The surface this antibody Fv covered on peroxiredoxin OsmC was made up of one face of a helix, neighbouring stretches of strand and a short loop. Every structure and binding outcome here was predicted by computer, and none was measured.

The target sequence was: MAADKRASVHWEGAGKTGKGQISTETGALKDHPYGFKSRFEDDRTGTNPEEILGAAHAGCLTMALAFALEGAGFTATRIDTTAAVRLAKDGPGFKIDRIQLQLEAVVPGIDEAKFQELAAGAKAGCPLSKALASVPEITLEATLKT

The starting design was: VH: DVQLQESGPSLVKPSQTLSLTCSVTGDSISRERWSWIRKFPGNRLEYMGYVNYKGKTRYNPSLKSRISITRDTSKNQYYLDLNSVTTEDTATYYCANSLQQYWGQGTLVTVSA VL: DIVLTQSPATLSVTPGNSVSLSCRASQSIARELHWYQQKSHESPRLLIKYASRLLSGIPSRFSGSGSGTDFTLSINSVETEDFGMYFCQQVYLPISTFGGGTKLEIK

Folding the sequences together gives this model.
């Protein structure tokens, strides 16, 4: 049974000088500020669409890897994942042209070749990777830690 | 506009080390993955390995411990060392960026006594 | 290693006709496959990435399709500039592999 997951935004004012607030249904974000400066400049007190997308993609990949490992008979002690989402100029506008995913995992009993196979499958198969298929470059650096 | 150029010797004797340099202009090598690829006589391409934006390397297992890829971010160059070469290492060597959208012109290296 | 098998090895065609080149992978690689053209004494030229995404500047007569293990490069109405070698590359694993190539030549 499919169910929606919801987020909302409130915005006041003009594009460059206005103020936005973003919320998620579960309260992971609660009227969290965002705006022009936190997206395009050095304001670190607000969020931005790119880091939220990065969090979603990293989370999706991590779960996909955890399930792939379990299906192969392994359980990760730890998986740590990061995503870097690049917003670049595209003519008069912008596009997300690159997502760099990195993960490190501790997985007792697995060898490097099997780990890389499962990580590649998780990257290709996770729903966020499929939804973001139009992004020109999505890469994964997966590291098996001892 | 990114440009890559290979440089190094065109003739190497068996058992020696083949050393090549890739000079990159138009982008910083610290921001992306950088690769070496070779093409054998008979049109077979082999991906040799890469160095990524954090300096981590991965190598084709067929080259085992013979290969080393390094970089010098201050010169915007990265390097290939291939040890203990044989005549079977005769190939055209290319450097390329992570998407292999930009390639160097390639340099033919002949391994011959 | 993931083996890519390209067929045919050589394809002779009269300009104006259409062709399809095959690349088969020894295991599923999802859509993680690139296509290259290489003419004599030139570097490879990336045509298509991720099975079907045509690079900017590549003529629209080129197209790619497939997923999993079977992939096709199609050239609609071949032009004389299209003759040369064509390679597929899997980018699924960190260390990629290339197919053996298809030579497209004038009939």
């Amino acid at each position: 049974m499919a169910a929606d997951k919801r987020a909302s935004v409130h915005w006041e004012g003009a594009g460059k000088t206005g103020k936005g607030q973003i919320s998620t249904e579960t309260g992971a974000l609660k009227d969290h500020p965002y705006g022009f400066k936190s997206r395009f400049e050095d304001d670190r007190t607000g969020t931005n669409p790119e880091e939220i997308l990065g969090a979603a993609h990293a989370g999706c990949l991590t779960m996909a890897l955890a399930f792939a490992l379990e299906g192969a008979g392994f359980t990760a002690t730890r998986i740590d994942t990061t995503a870097a989402v690049r917003l670049a100029k595209d003519g008069p506008g912008f596009k997300i042209d690159r997502i760099q995913l990195q993960l490190e995992a501790v997985v007792p009993g697995i060898d490097e070749a099997k780990f890389q196979e499962l990580a590649a499958g998780a990257k290709a198969g996770c729903p966020l990777s499929k939804a973001l298929a139009s992004v020109p470059e999505i890469t994964l650096e997966a590291t098996l830690k001892t | 506009d990114v440009q890559l150029q290979e440089s190094g010797p065109s003739l190497v004797k068996p058992s020696q080390t083949l050393s090549l340099t890739c000079s990159v202009t138009g982008d910083s090598i610290s921001r992306e993955r950088w690769s070496w690829i070779r093409k054998f006589p008979g049109n077979r391409l082999e991906y040799m390995g890469y160095v990524n934006y954090k300096g981590k390397t991965r190598y084709n297992p067929s080259l085992k411990s013979r290969i080393s890829i390094t970089r010098d971010t201050s010169k915007n160059q990265y390097y290939l060392d291939l040890n203990s070469v044989t005549t079977e290492d005769t190939a055209t060597y290319y450097c390329a960026n992570s998407l292999q959208q930009y390639w160097g012109q390639g340099t033919l290296v002949t391994v011959s006594a | 290693d993931i083996v890519l098998t390209q067929s045919p090895a050589t394809l002779s065609v009269t300009p104006g006709n259409s062709v399809s080149l095959s690349c088969r992978a020894s295991q599923s690689i999802a859509r993680e496959l690139h296509w290259y053209q290489q003419k004599s004494h030139e570097s490879p030229r990336l045509l298509i990435k991720y099975a079907s995404r045509l690079l900017s500047g590549i003529p629209s007569r080129f197209s790619g399709s497939g997923s999993g293990t079977d992939f096709t490069l199609s050239i609609n109405s071949v032009e004389t500039e299209d003759f040369g070698m064509y390679f597929c590359q899997q980018v699924y694993l960190p260390i990629s592999t290339f197919g053996g190539g298809t030579k497209l030549e004038i009939k």

Numbering runs sequentially along each chain, not by an antibody scheme. I'll label binder residues heavy or light, so unlabelled residues are the target's. Each candidate was made from the best design so far, the parent.

The first candidate combined heavy R33N and light Y92T. Heavy R33 had formed a salt bridge with E141 and a hydrogen bond to the L140 backbone, while light Y92 lay against A120 and G121 and bonded to the G121 backbone. The pair was predicted to be severely deleterious. No reliable binding geometry emerged. Both shorter side chains may have fallen out of reach, but their effects could not be separated.

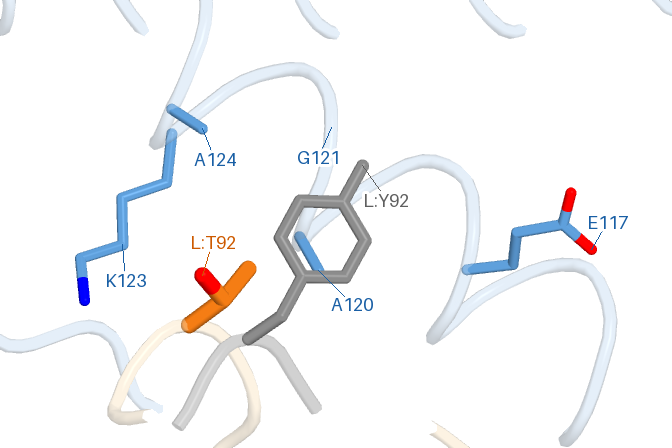
Light Y92T is shown near E117, A120, G121, K123 and A124, with the old side chain gray, the new one orange and target residues blue. The close-ups each come from a single predicted structure, whose polar contacts are dashed; the text goes by what most predictions agree on, which may be fewer bonds.

Next, light Y92P alone replaced that tyrosine lying over A120 and G121. This candidate was expected to be a far weaker binder, and it could not be placed with confidence. Small residues leave room on a helix for a flat ring, and proline probably failed to cover that patch, perhaps also distorting its own loop.

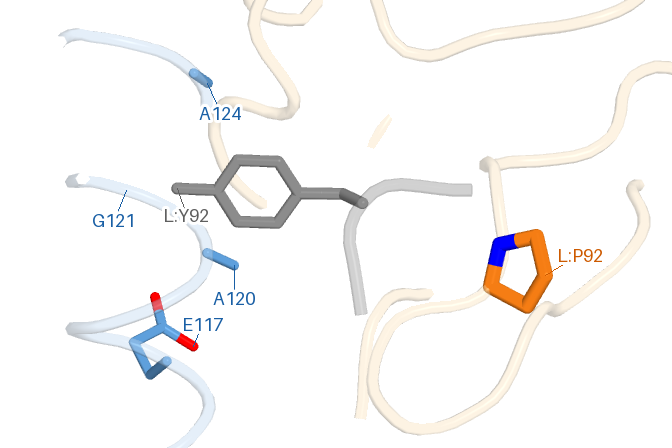
Light Y92P is laid onto the parent's pose beside E117, A120, G121 and A124.

Light R53F came with light P94H. The arginine had touched A133 and S134, bonding to the A133 backbone, and the proline had rested on Q116. The result was a poorer predicted binder. The phenylalanine and light Y50 now met P136, while the histidine bonded to Q116 and touched E141. These gains may not have repaid the loss of the backbone bond or of proline's rigidity.

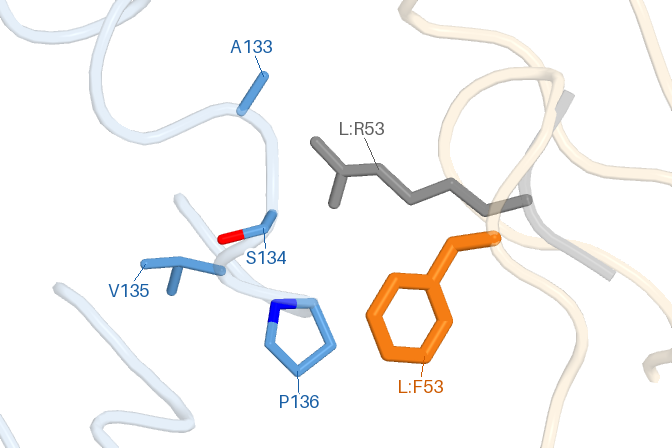
Light R53F is shown with A133, S134, V135 and P136.

Then came heavy E32Q and light K49R. The glutamate had no lasting target contact, and the lysine, a framework residue, only grazed P136. Together they were predicted to be beneficial, and this became the parent. Light R49 lay against P136 and bonded to its backbone, while heavy Q32 brushed R98 and Q100. Arginine's longer reach offered a plausible explanation, though neither replacement was tested alone.

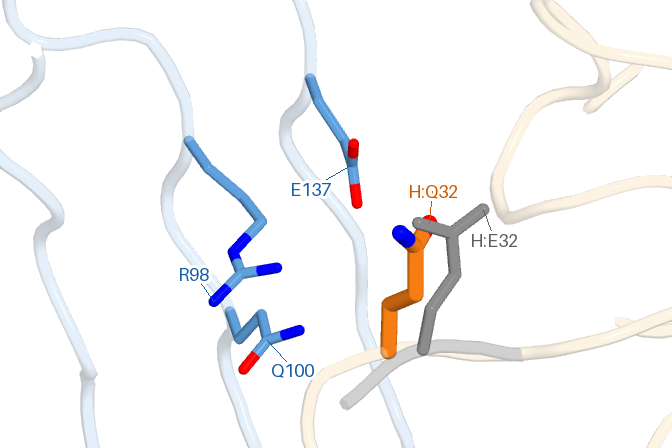
Heavy E32Q is shown with R98, Q100 and E137.

Heavy R31S and light R53M exchanged two arginines. The former had bonded through its own backbone to R98 and Q100, and the latter had sat against A133 and S134. This candidate was expected to be a stronger binder, and both replacements were kept. Serine preserved the backbone bonds, and methionine lay against S134 and P136, so the bond to A133 was evidently dispensable here. Less positive charge near R98, or a flexible nonpolar contact with the loop, may have contributed.

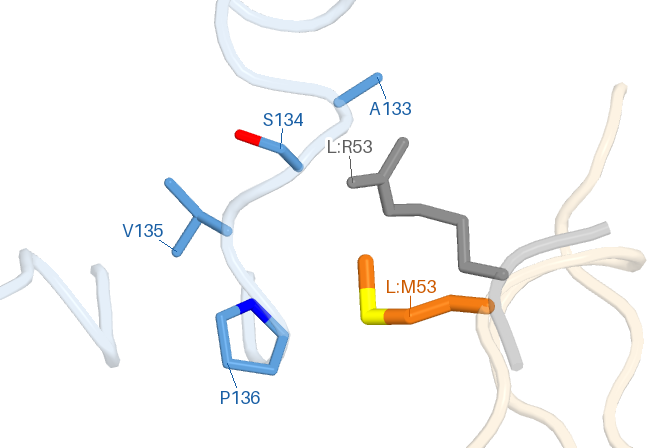
Light R53M is shown beside A133, S134, V135 and P136.

Heavy S31K and heavy Q32R changed neighbours that both met R98 and Q100, the serine through its backbone and the glutamine only faintly. They were expected to hurt. The backbone bonds survived, and heavy R32 gained a salt bridge to E137, but it also approached R86 and R98. Heavy L99 lost T139, and light M53 lost P136. Repulsion between positive charges probably outweighed the new bridge.

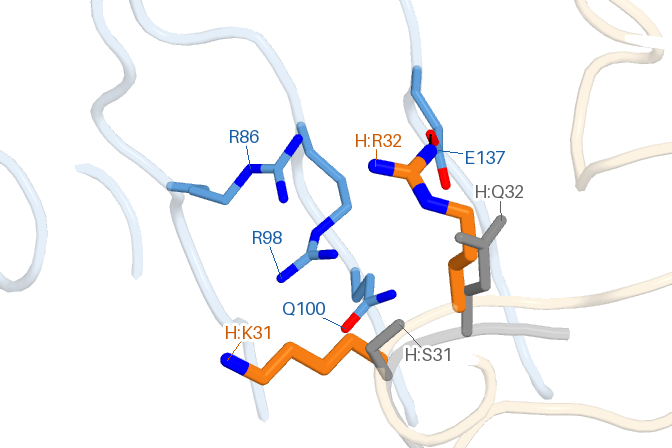
Heavy Q32R and heavy S31K are shown with R86, R98, Q100 and E137.

Another candidate joined heavy Y53M to heavy S98D. The tyrosine had touched Q100, Q102 and E141, and the serine had hydrogen-bonded to E137. Out came a better predicted binder, which took over as parent. The methionine kept only Q102, and the aspartate just skimmed T139. Elsewhere, however, salt bridges appeared from heavy R58 to E141 and from light R49 to E137, so the benefit may have been indirect.

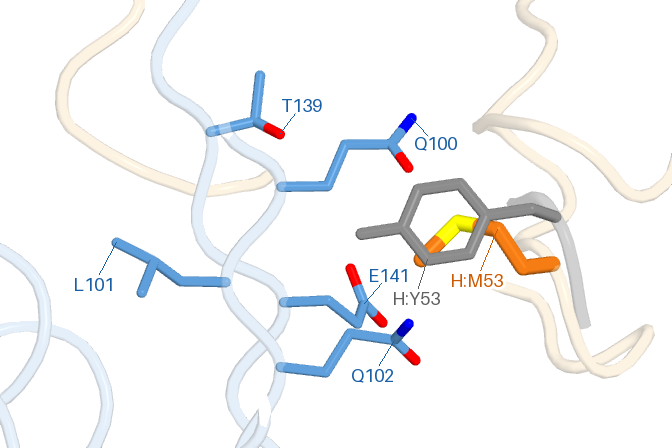
Heavy Y53M is shown with Q100, L101, Q102, T139 and E141.

Heavy D98E and light Y50T replaced the aspartate skimming T139 and a tyrosine bonded to the I138 backbone. The prediction was strongly deleterious. Heavy E98 reached T139 but came close to the like-charged E137, and light T50 made no persistent contact. Light R49 lost its bridge to E137, and light Q27 its bond to E117. Both repulsion and the missing tyrosine were plausible causes.

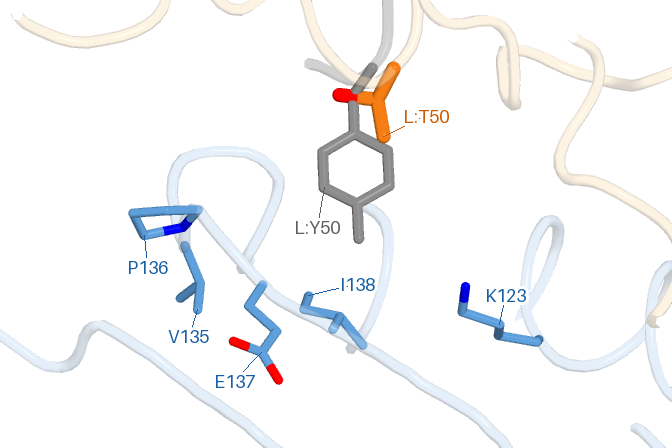
Light Y50T is shown with K123, V135, P136, E137 and I138.

Light V91T altered a residue with no regular target contact. It was expected to help, and it was carried forward. The threonine made no regular contact either, while light R49 lost packing against P136 and E137, and light M53 against V135. The contacts did not explain this gain.

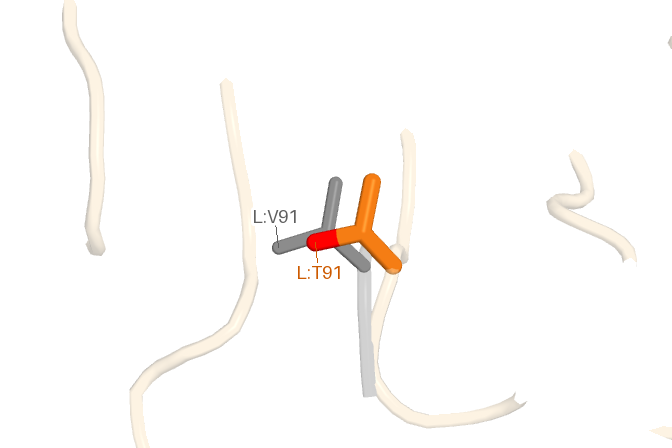
Light V91T is shown with no target residue close enough to draw.

Heavy M53Y, paired with heavy D98R, put tyrosine back where methionine touched Q102, and arginine where aspartate grazed T139. This was a much poorer predicted binder. The tyrosine bonded to Q102 and touched E141, and the arginine lay against T139, but heavy L99 lost T139 and heavy K54 traded its salt bridge with E104 for contact with Q102. Since earlier parents had carried that tyrosine, I would suspect the bulky arginine, although it was never isolated.

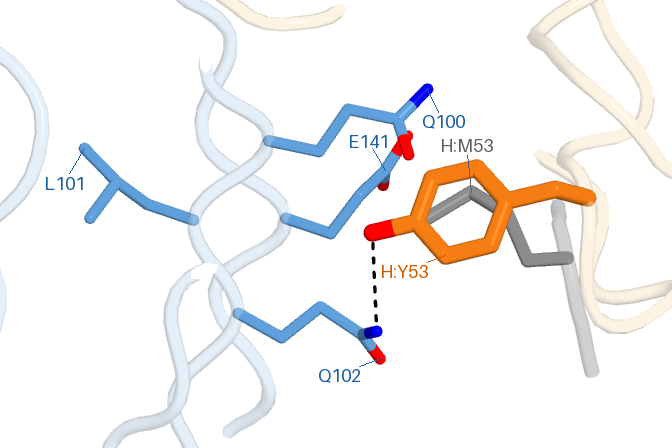
Heavy M53Y is shown with Q100, L101, Q102 and E141.

Heavy S31E arrived with heavy R58Y. The serine's backbone had bonded to Q100, while the arginine had bridged E112 and E141 and bonded to the A142 backbone. The combination was expected to hurt badly, and it yielded no trustworthy complex. Removing a positive charge from between the glutamates seemed a likely cause, though the added acid could have contributed.

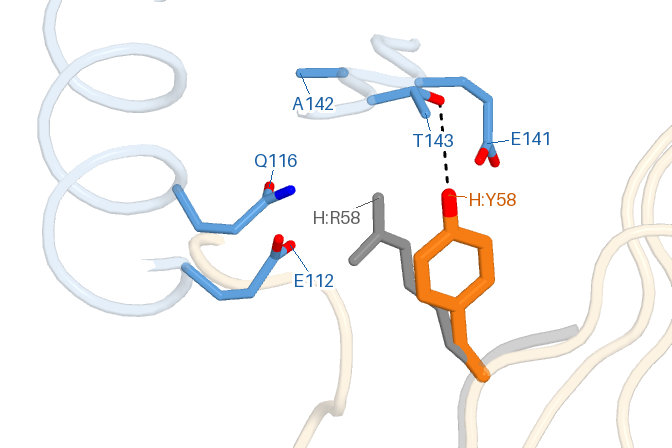
Heavy R58Y is shown with E112, Q116, E141, A142 and T143.

Heavy R58S changed only that arginine, with its links to E112, E141 and A142. A far weaker binder was expected. Serine held on to nothing in the target, heavy R33 lost its bond to L140, and heavy Y50 let go of E141. The arginine therefore seemed to steady its neighbours' contacts as well as making its own.

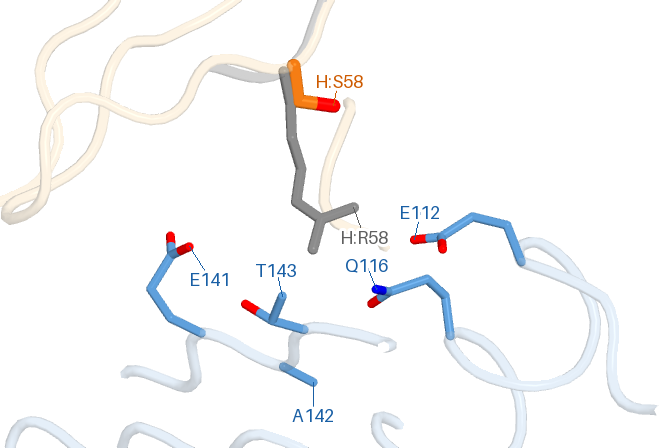
Heavy R58S is shown with E112, Q116, E141, A142 and T143.

Heavy Y50I replaced a tyrosine that lay against E141 and hydrogen-bonded to it. This was predicted to be deleterious. Isoleucine made no lasting contact. Heavy R33 touched E141 but lost its salt bridge there and its bond to L140, and heavy K54 lost its bridge to E104. The ring and hydroxyl probably helped organize this polar network.

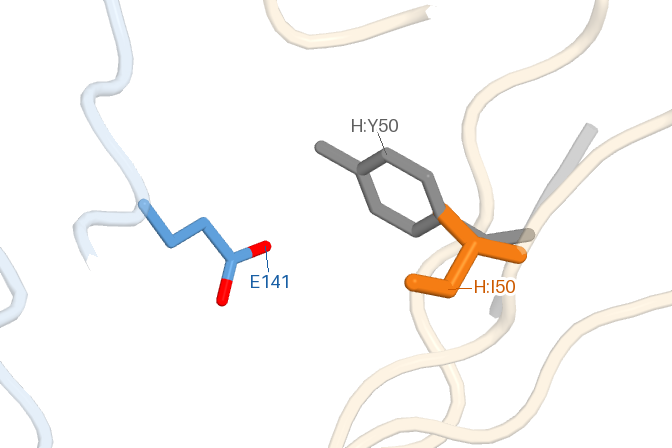
Heavy Y50I is shown beside E141.

With light L93F, a leucine resting on E117 became aromatic. The candidate was a poorer predicted binder. Phenylalanine spread across Q116, E117 and A120, yet light Q27 lost its hydrogen bond to E117. The wider contact apparently did not make up for the polar one.

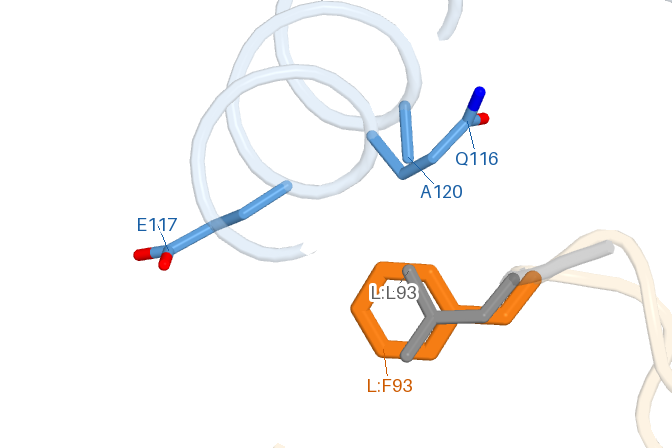
Light L93F is shown with Q116, E117 and A120.

Light E32R reversed the charge of a residue that formed a salt bridge with K123. It was expected to hurt greatly, and no dependable arrangement of the complex was found. Most likely, an attraction to the lysine had become a repulsion.

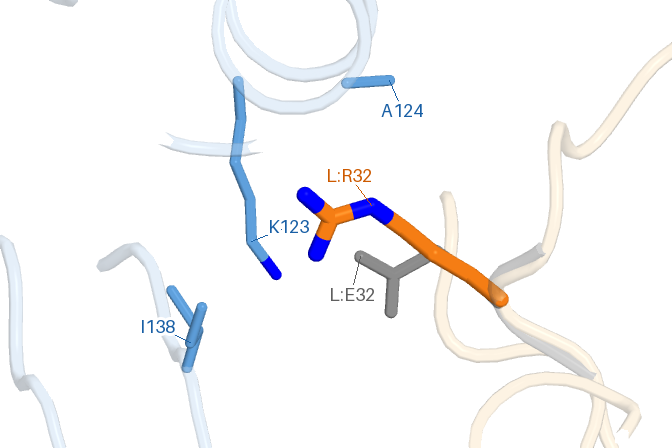
Light E32R is laid onto the parent's pose beside K123, A124 and I138.

Heavy S31Y put a large ring on a residue whose backbone bonded to Q100. This candidate was expected to be a weaker binder, so the parent stayed. The bond remained and the ring added no contact, leaving no clear explanation for the drop.

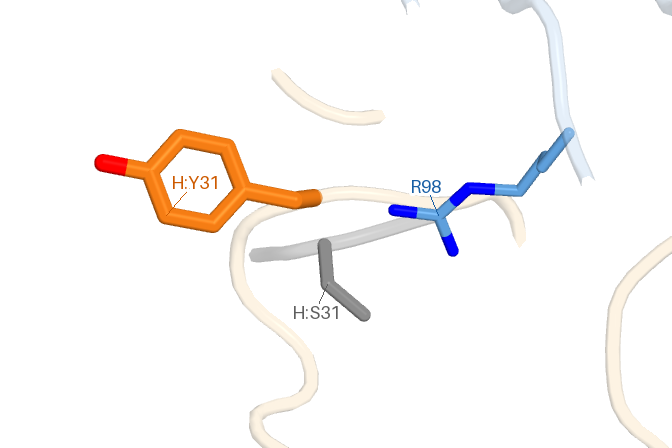
Heavy S31Y is shown beside R98.

The best design overall was thus the one that gained light V91T, on top of heavy R31S, heavy E32Q, heavy Y53M, heavy S98D, light K49R and light R53M. It was a far better predicted binder than the start, with a confidently modelled interface.

Its sequence was: VH: DVQLQESGPSLVKPSQTLSLTCSVTGDSISSQRWSWIRKFPGNRLEYMGYVNMKGKTRYNPSLKSRISITRDTSKNQYYLDLNSVTTEDTATYYCANDLQQYWGQGTLVTVSA VL: DIVLTQSPATLSVTPGNSVSLSCRASQSIARELHWYQQKSHESPRLLIRYASMLLSGIPSRFSGSGSGTDFTLSINSVETEDFGMYFCQQTYLPISTFGGGTKLEIK

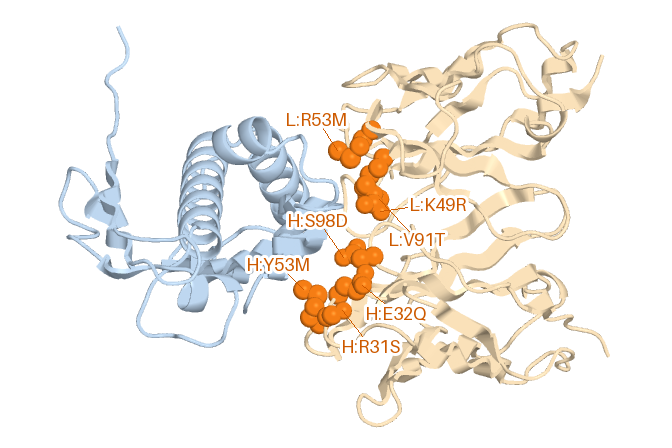
The whole final complex is shown with the target pale blue, the binder pale orange and the side chains that differ from the start as orange spheres.

So what did this target want? At E112 and E141, the predictions favored positive charge and hydrogen-bond donors: arginine at heavy 58, tyrosine at heavy 50 and, less certainly, arginine at heavy 33. Along the helix, they favored an acid at light 32 facing K123, tyrosine at light 92 over A120 and G121, and leucine rather than phenylalanine at light 93. Threonine was preferred to valine at light 91, for no visible reason.

On the evidence of paired replacements, they also favored light R49, light Y50 and light M53 around P136, along with heavy Q32, heavy M53 and heavy D98. A small serine sufficed at heavy 31, where the backbone made the contact. The predictions argued against extra positive charge near R86, R98 or K123, against longer charged side chains at heavy 98, and against gaining contact area at the expense of the existing polar network.